Mutations in a minibinder against a Streptomyces STAS domain-containing protein

The binder covers a helical surface of a STAS domain-containing protein from Streptomyces. This surface offers a small nonpolar patch of isoleucine and alanine, a group of positively charged arginines, and a region where leucines and a methionine lie among serines and an asparagine.

Target sequence: MWSHAVTGTRLVITLHEDPGIARRAQLAQDISALVRSHRPESVLVVLEDAAESSAALSAVLRAQRDLGMPMTVRAASVAVRRMLEMNGNDDLIVQARTGAAEDSAFTTAV

Starting sequence of the 68-residue binder: MRRPLEIVRRYGPRAERIFRRFEEAIRRGASVEELYRILEELSNIVGLAEGPLLDTLVEVIRRYAAAQ

Co-folded model of the target and the binder:
Amino acid sequence: MWSHAVTGTRLVITLHEDPGIARRAQLAQDISALVRSHRPESVLVVLEDAAESSAALSAVLRAQRDLGMPMTVRAASVAVRRMLEMNGNDDLIVQARTGAAEDSAFTTAV
Amino acid sequence: MRRPLEIVRRYGPRAERIFRRFEEAIRRGASVEELYRILEELSNIVGLAEGPLLDTLVEVIRRYAAAQ
Repeated sequence: MWSHAVTGTRLVITLHEDPGIARRAQLAQDISALVRSHRPESVLVVLEDAAESSAALSAVLRAQRDLGMPMTVRAASVAVRRMLEMNGNDDLIVQARTGAAEDSAFTTAV
Repeated sequence: MRRPLEIVRRYGPRAERIFRRFEEAIRRGASVEELYRILEELSNIVGLAEGPLLDTLVEVIRRYAAAQ
């Protein structure tokens, strides 16, 4: 469902698929636990196309609020980015997910 | 649950019909899978604005599943 990579003090979490309403809360908890375990200085969440869903957005927003720290989210869909902006706070930074290369962090399956 | 219905009513008759289907499915002993599918339909209308409502209804499903 998701994978992560750590480069220096940056944590990159990639969501590969829709968790659905049933796994929404677990995904939020998994993101929070991963961030707390690694204690990164920066967090990037990348939504792949299949993960651009209401449940994934809800999980990411919940995790960000529970953590109380800045978090960047990349998504390809304009509609998804607008939903994140409308429902997020000032610590949630929303970016377009383009074909451009990500940071040098490795992405691995969990 | 009276509070979930009050919230759902704010979103119009389509949302109410979906919630009624959820309640009816519980009464007739539907599968947990069917309950989650109905809840997905509701989430598409109430969206991100009603996270606590959705949490409450997921908990209803979990209690229902535990009672099976």

All structures and effects described here come from computational prediction, not measurement. At the start, the binder's third helix lies against target Ile21 and Ala22, the following loop reaches the region around target Leu57 and Met83, and the fourth helix faces target Arg24 and Arg62. Each variant mutates the parent sequence, meaning the best binder up to that point, and is compared with it.

Y36F+A49G alters Tyr36 in the third helix, which rests against target Ile21 and Ala22, and Ala49 in the loop, which grazes target Asn87. Predicted affinity is essentially unchanged, and the parent sequence stays. Phe36 keeps only the Ala22 contact, Gly49 still grazes Asn87, and the backbone of binder Gly51 gains a hydrogen bond to target Arg24. The loss and the gain may offset each other.

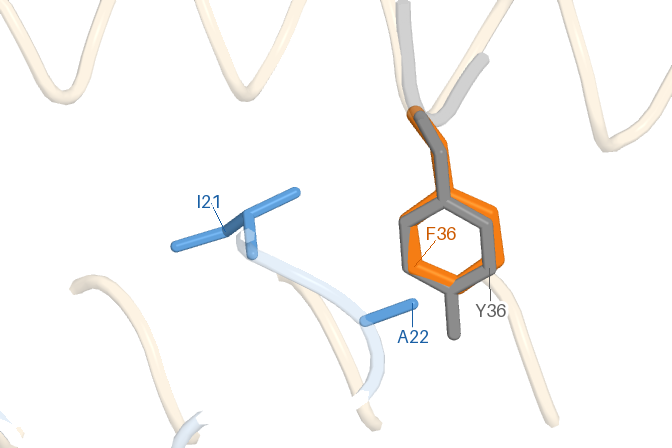
Y36F beside target Ile21 and Ala22, with the old side chain gray, the new one orange and target residues blue. Throughout, dashed lines are the polar contacts of just the one model drawn; a bond that most other predictions lack is treated as absent in the text.

A49Y puts an aromatic ring on the loop position that lightly touches target Asn87. The modelled interaction gets weaker. The binder can no longer be placed reliably, so its contacts are unknown, but the loop may have room here only for a small residue.

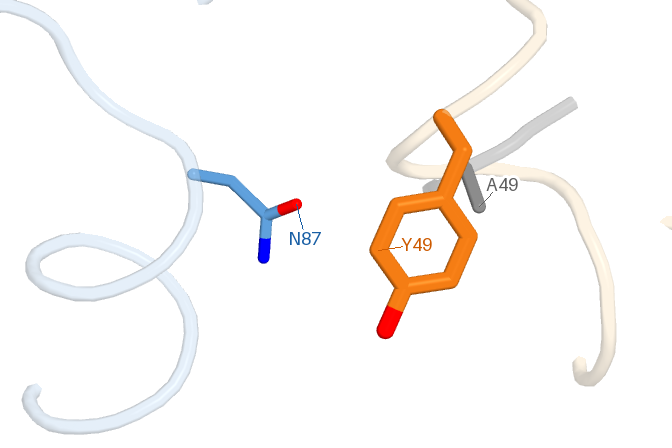
A49Y near target Asn87.

L48I changes the loop leucine that sits among target Leu57, Ser58, Met83 and Asn87. Predicted affinity is lower, and the arrangement of the complex is uncertain. Isoleucine is similarly nonpolar but branches closer to the backbone, which suggests that shape matters at this site.

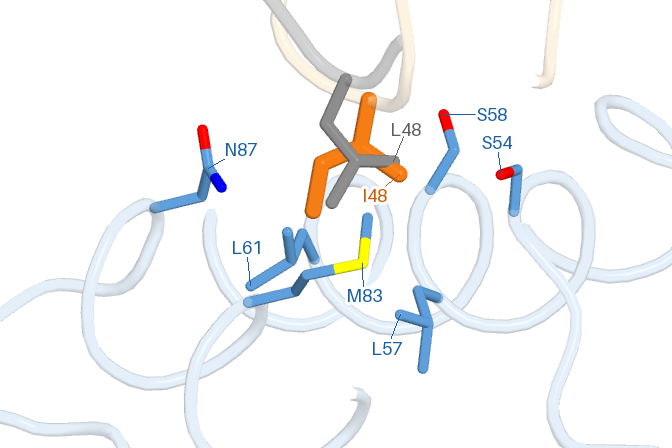
L48I among target Leu57, Ser58, Met83 and Asn87.

L54K introduces a positive charge in the fourth helix, where Leu54 contacts target Ile21. The result is a weaker modelled interaction with no dependable binding geometry. Lysine probably suits the nonpolar contact poorly and may be repelled by target Arg24.

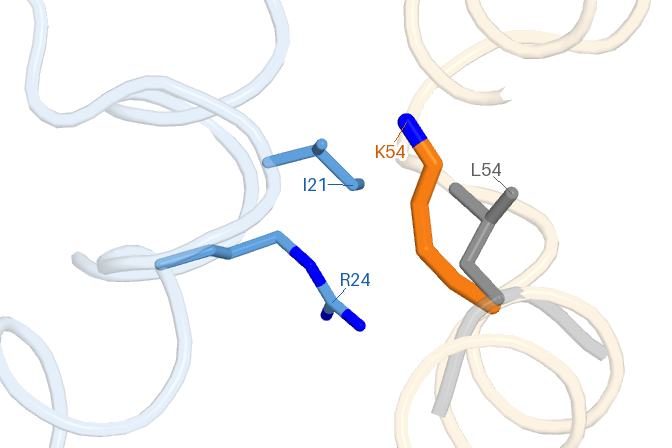
L54K overlaid on the parent pose, with target Ile21 and Arg24.

E40S+L54Y replaces two residues that lie against target Ile21, of which Glu40 also hydrogen bonds to the Ile21 backbone. This pair lowers predicted affinity and leaves the binder's position unclear. Serine may be too short for that bond, or tyrosine too bulky for its site; the effects cannot be separated.

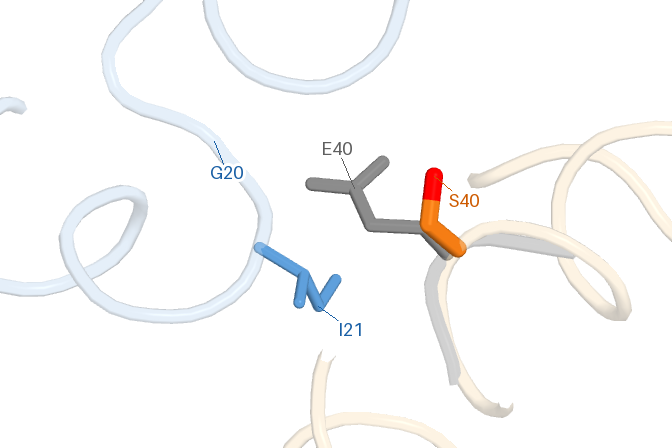
E40S overlaid on the parent pose, with target Gly20 and Ile21.

S43L+V58E changes two marginal contacts: Ser43 in the third helix skims target Ile21 and Ser54, and Val58 in the fourth skims Ile21. Predicted affinity is higher, and this variant becomes the parent sequence. Leu43 settles against target Ser54 and Ala55, while Glu58 lies along target Arg24 and forms salt bridges with it and Arg62. The backbones of binder Ala49 and Gly51 gain hydrogen bonds to target Asn87 and Arg24, respectively, and binder Leu54 now meets Arg24. Fuller packing and complementary charge could both contribute.

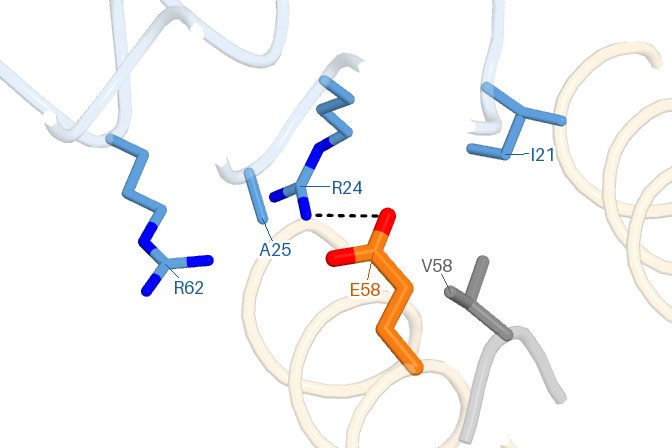
V58E with target Ile21, Arg24, Ala25 and Arg62.

D55R+E58R reverses the charge of both fourth-helix residues that form salt bridges with target Arg24 and Arg62. The modelled interaction gets much weaker. No trustworthy complex emerges, but repulsion between the new arginines and those of the target is a likely cause.

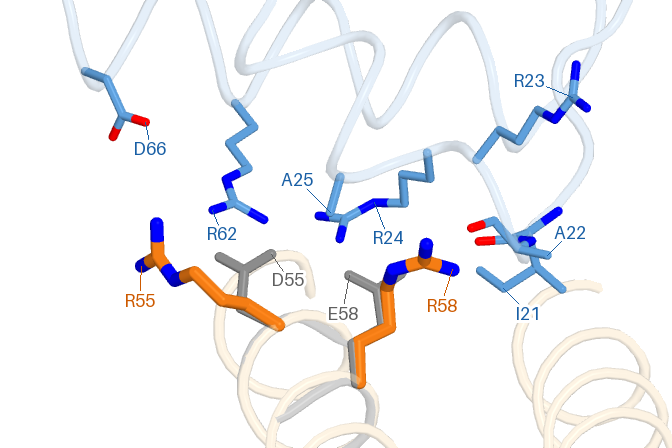
D55R+E58R overlaid on the parent pose, near target Arg24 and Arg62.

L48N+G51K mutates Leu48, whose target contacts now include Leu61, and Gly51, whose backbone bonds to target Arg24. Predicted affinity is far lower, with the binding mode unresolved. Asparagine may give up nonpolar contact, while lysine adds bulk and positive charge near the arginines; either could be responsible.

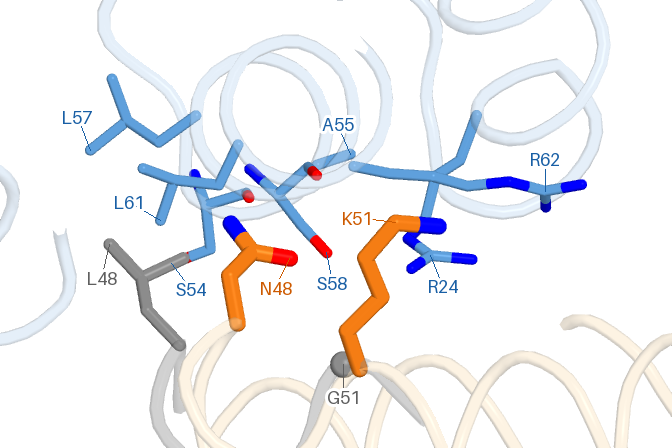
L48N+G51K overlaid on the parent pose, with target Arg24, Leu57, Ser58 and Leu61.

In L43E+P52Y, glutamate replaces the leucine against target Ser54 and Ala55, and tyrosine replaces a fourth-helix proline that just reaches target Arg65. A much weaker modelled interaction follows, and the new contacts cannot be assigned. Lost nonpolar packing and a disturbed helix are both plausible reasons.

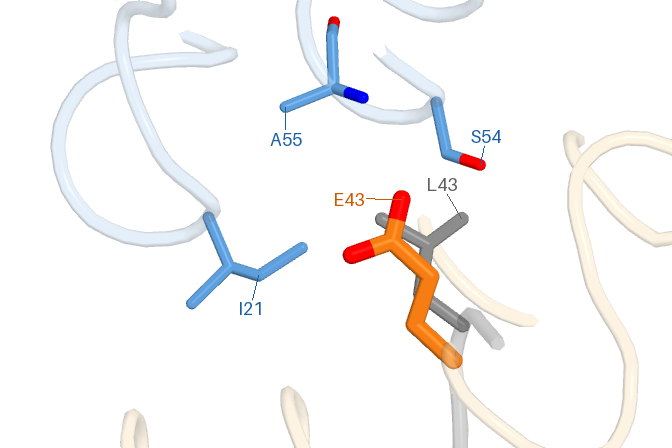
L43E beside target Ile21, Ser54 and Ala55.

L48M places a flexible, unbranched side chain where leucine meets target Leu57, Ser58, Leu61, Met83 and Asn87. Predicted affinity is lower and the binder's placement doubtful. As with isoleucine, nonpolar character alone seems insufficient to reproduce leucine's fit.

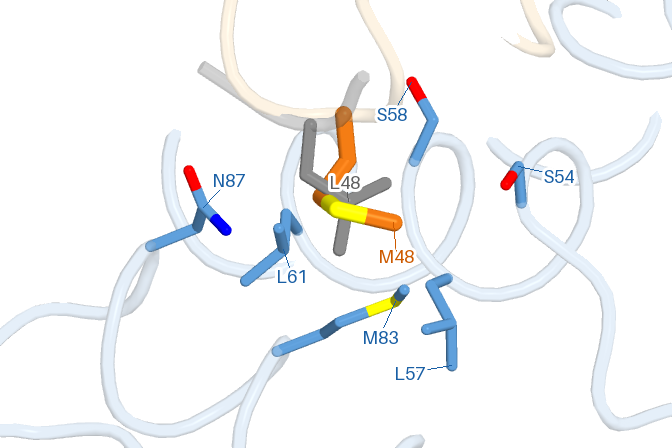
L48M among target Leu57, Leu61, Met83 and Asn87.

P52Y alone changes the proline at the edge of target Arg65. The modelled interaction is much weaker, again without a reliable structure. This mutation could therefore account for the loss with L43E+P52Y, leaving the effect of L43E unknown. So slight a contact explains little; proline may instead shape the start of the fourth helix, or tyrosine may not fit.

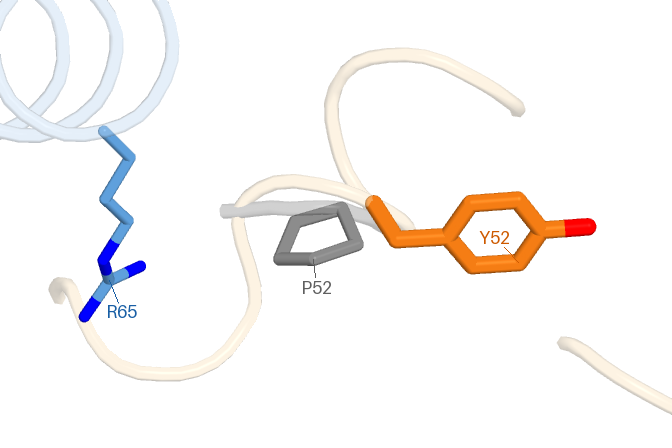
P52Y near target Arg65.

L39D+G51E puts acidic residues at Leu39, which touches target Ile21 from the third helix, and at Gly51, the backbone partner of target Arg24. Predicted affinity drops sharply, and the complex is poorly defined. Aspartate may be unsuited to the nonpolar contact, or position 51 may lack room for a side chain, even one of complementary charge.

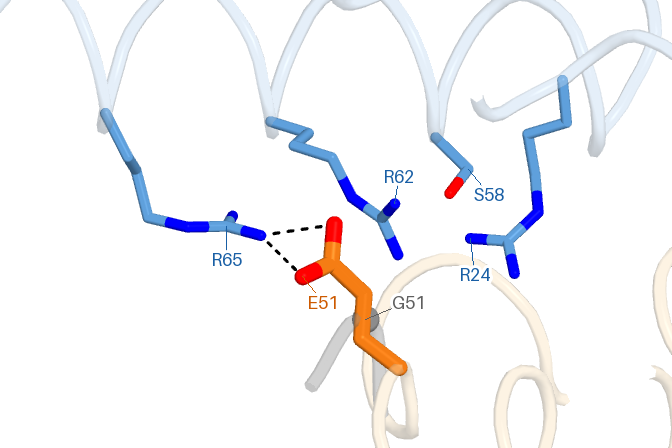
G51E with target Arg24, Ser58, Arg62 and Arg65.

L54I shifts the branch point of the binder side chain that rests on target Arg24. The modelled interaction gets much stronger, and the mutation joins the parent sequence. Ile54 rests on the same arginine, so the contacts do not explain the gain. A closer fit of this compact nonpolar side chain is one possibility.

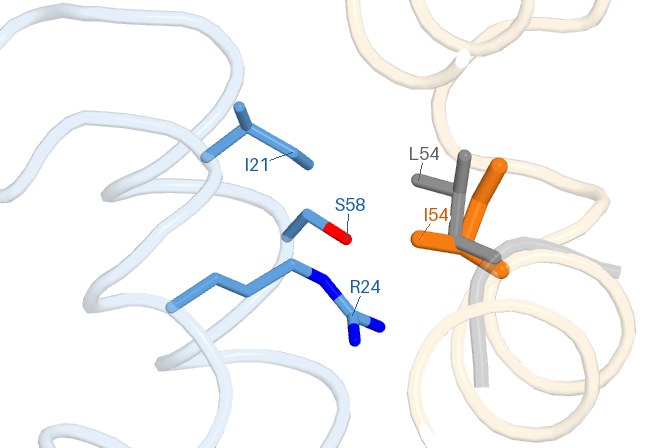
L54I with target Ile21, Arg24 and Ser58.

L39K exchanges the leucine beside target Ile21 for lysine. Predicted affinity is far lower, and the binder has no well-defined position. Together with the aspartate variant, this suggests that position 39 needs a nonpolar residue, whether for the interface or for the binder's own fold.

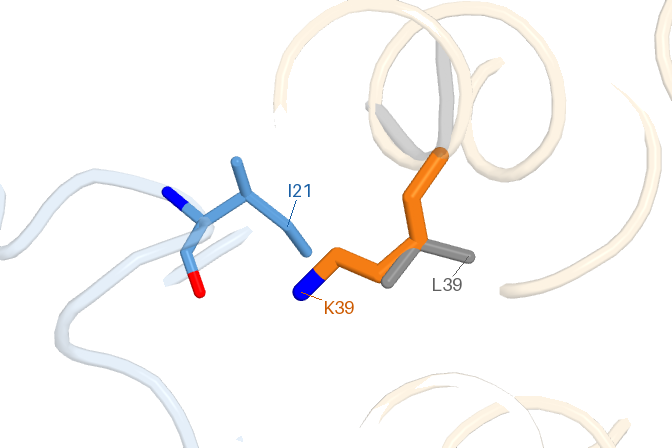
L39K overlaid on the parent pose, beside target Ile21.

E40A+L48I shortens the glutamate lying against target Ile21 and changes the loop leucine that contacts target Leu57, Leu61 and their neighbours. The modelled interaction gets weaker. Ala40 still touches Ile21, and Ile48 keeps leucine's partners while adding target Ser54. However, binder Ala49 loses its hydrogen bond to target Asn87, and binder Glu58 loses its packing against target Arg24. Isoleucine may displace the loop, consistent with its earlier result, although E40A could also contribute.

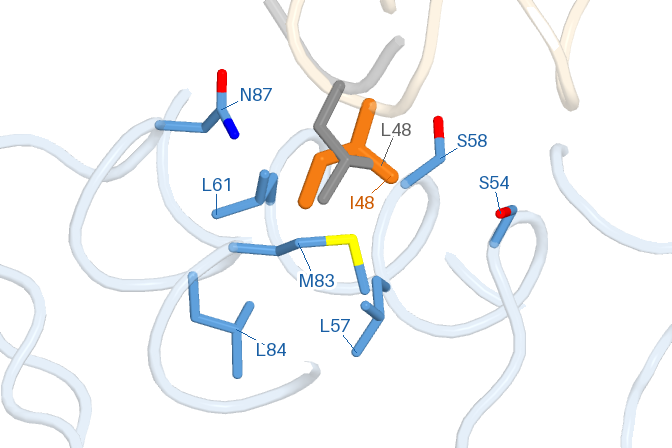
L48I among target Ser54, Leu57, Leu61, Met83 and Asn87.

Y36I+G51D removes the ring covering target Ile21 and Ala22 and adds a side chain to the glycine bonded to target Arg24. This variant has much lower predicted affinity and an uncertain binding geometry. Losing the ring may uncover the nonpolar patch, and aspartate may crowd the start of the fourth helix.

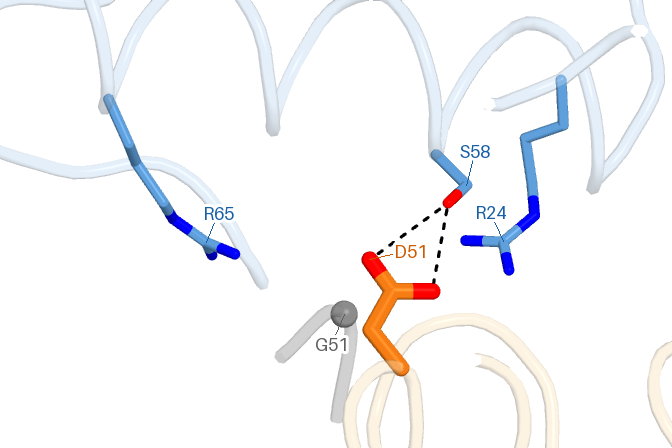
G51D with target Arg24, Ser58 and Arg65.

L48Q brings a polar amide to leucine's site among target Leu57, Ser58, Leu61, Met83 and Asn87. Predicted affinity stays about level, and the parent sequence is retained. Gln48 keeps those contacts and hydrogen bonds to the backbones of target Ser54 and Ser58, while binder Glu58 loses its packing with target Arg24 and its salt bridge to Arg62. The new bonds may compensate in a way that is unavailable to isoleucine or methionine and perhaps beyond the reach of asparagine.

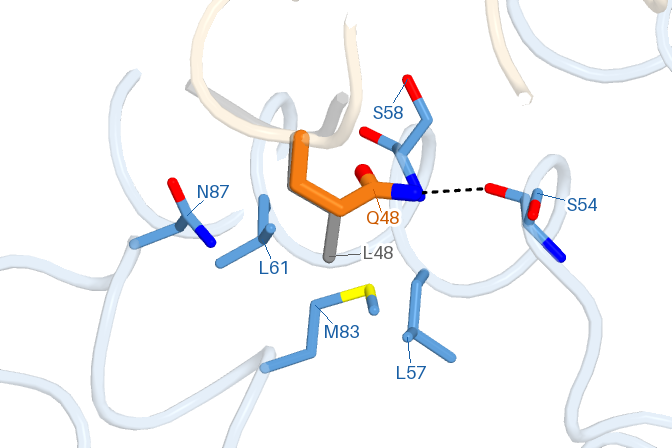
L48Q among target Ser54, Leu57, Ser58 and Met83.

L39P+P52K replaces the leucine against target Ile21 and the proline that brushes target Arg65. The modelled interaction becomes far weaker, with no contacts that can be trusted. Proline probably disrupts the third helix, and lysine may be repelled by Arg65, but neither effect is isolated.

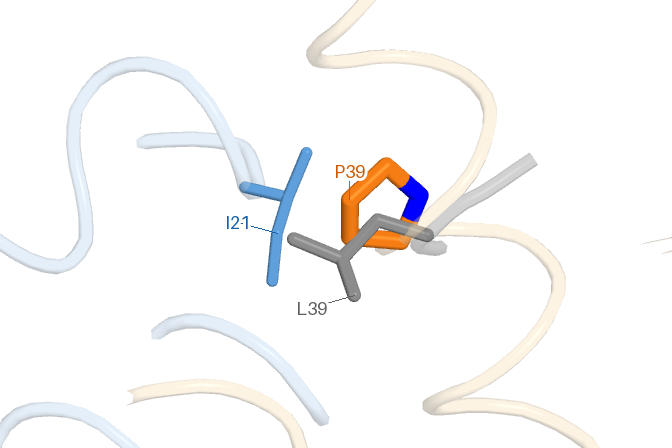
L39P beside target Ile21.

E40D+A49G trims both Glu40, which contacts target Ile21, and Ala49, whose backbone bonds to target Asn87. Predicted affinity is higher, and both mutations are kept. Asp40 and Gly49 make the same contacts as their predecessors, leaving the gain unexplained. A shorter acid or a more adaptable loop might help, but neither mutation is tested alone.

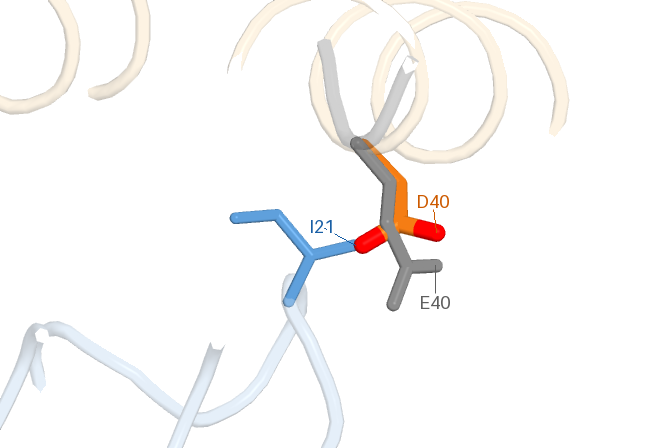
E40D beside target Ile21.

This last variant is the best overall. It carries E40D+S43L+A49G+L54I+V58E, and it has a confidently modelled interface and much higher predicted affinity than the starting binder.

Final sequence: MRRPLEIVRRYGPRAERIFRRFEEAIRRGASVEELYRILDELLNIVGLGEGPLIDTLEEVIRRYAAAQ

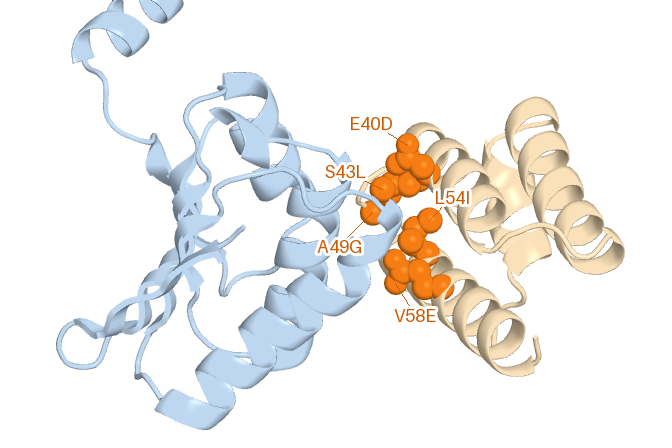
The final complex, with the target pale blue, the binder pale orange and side chains that differ from the start as orange spheres.

The predictions favor a binder that engages three parts of this target. On the third helix, Tyr36, Leu39 and Asp40 cover target Ile21, with Tyr36 also reaching Ala22. Further along, binder Leu43 lies against target Ser54 and Ser58, and binder Asn44 hydrogen bonds to Ser54. In the loop, position 48 fills the site around target Leu57, Leu61 and Met83, where leucine or a hydrogen-bonding glutamine fares best, and a small residue at 49 offers its backbone to target Asn87. On the fourth helix, acidic Asp55 and Glu58 pair with target Arg24 and Arg62, while Ile54 and the backbone of Gly51 also engage Arg24.

In the binder, the predictions disfavor lysine at 39 or 54, tyrosine at 49 or in place of Pro52, isoleucine or methionine at 48, and arginines at 55 and 58 together. They also support keeping Gly51, although it is only ever replaced alongside another mutation. Overall, they favor closely fitting side chains over the nonpolar patches, little bulk at positions 49 and 51, and negative charge at 55 and 58 facing the target's arginines.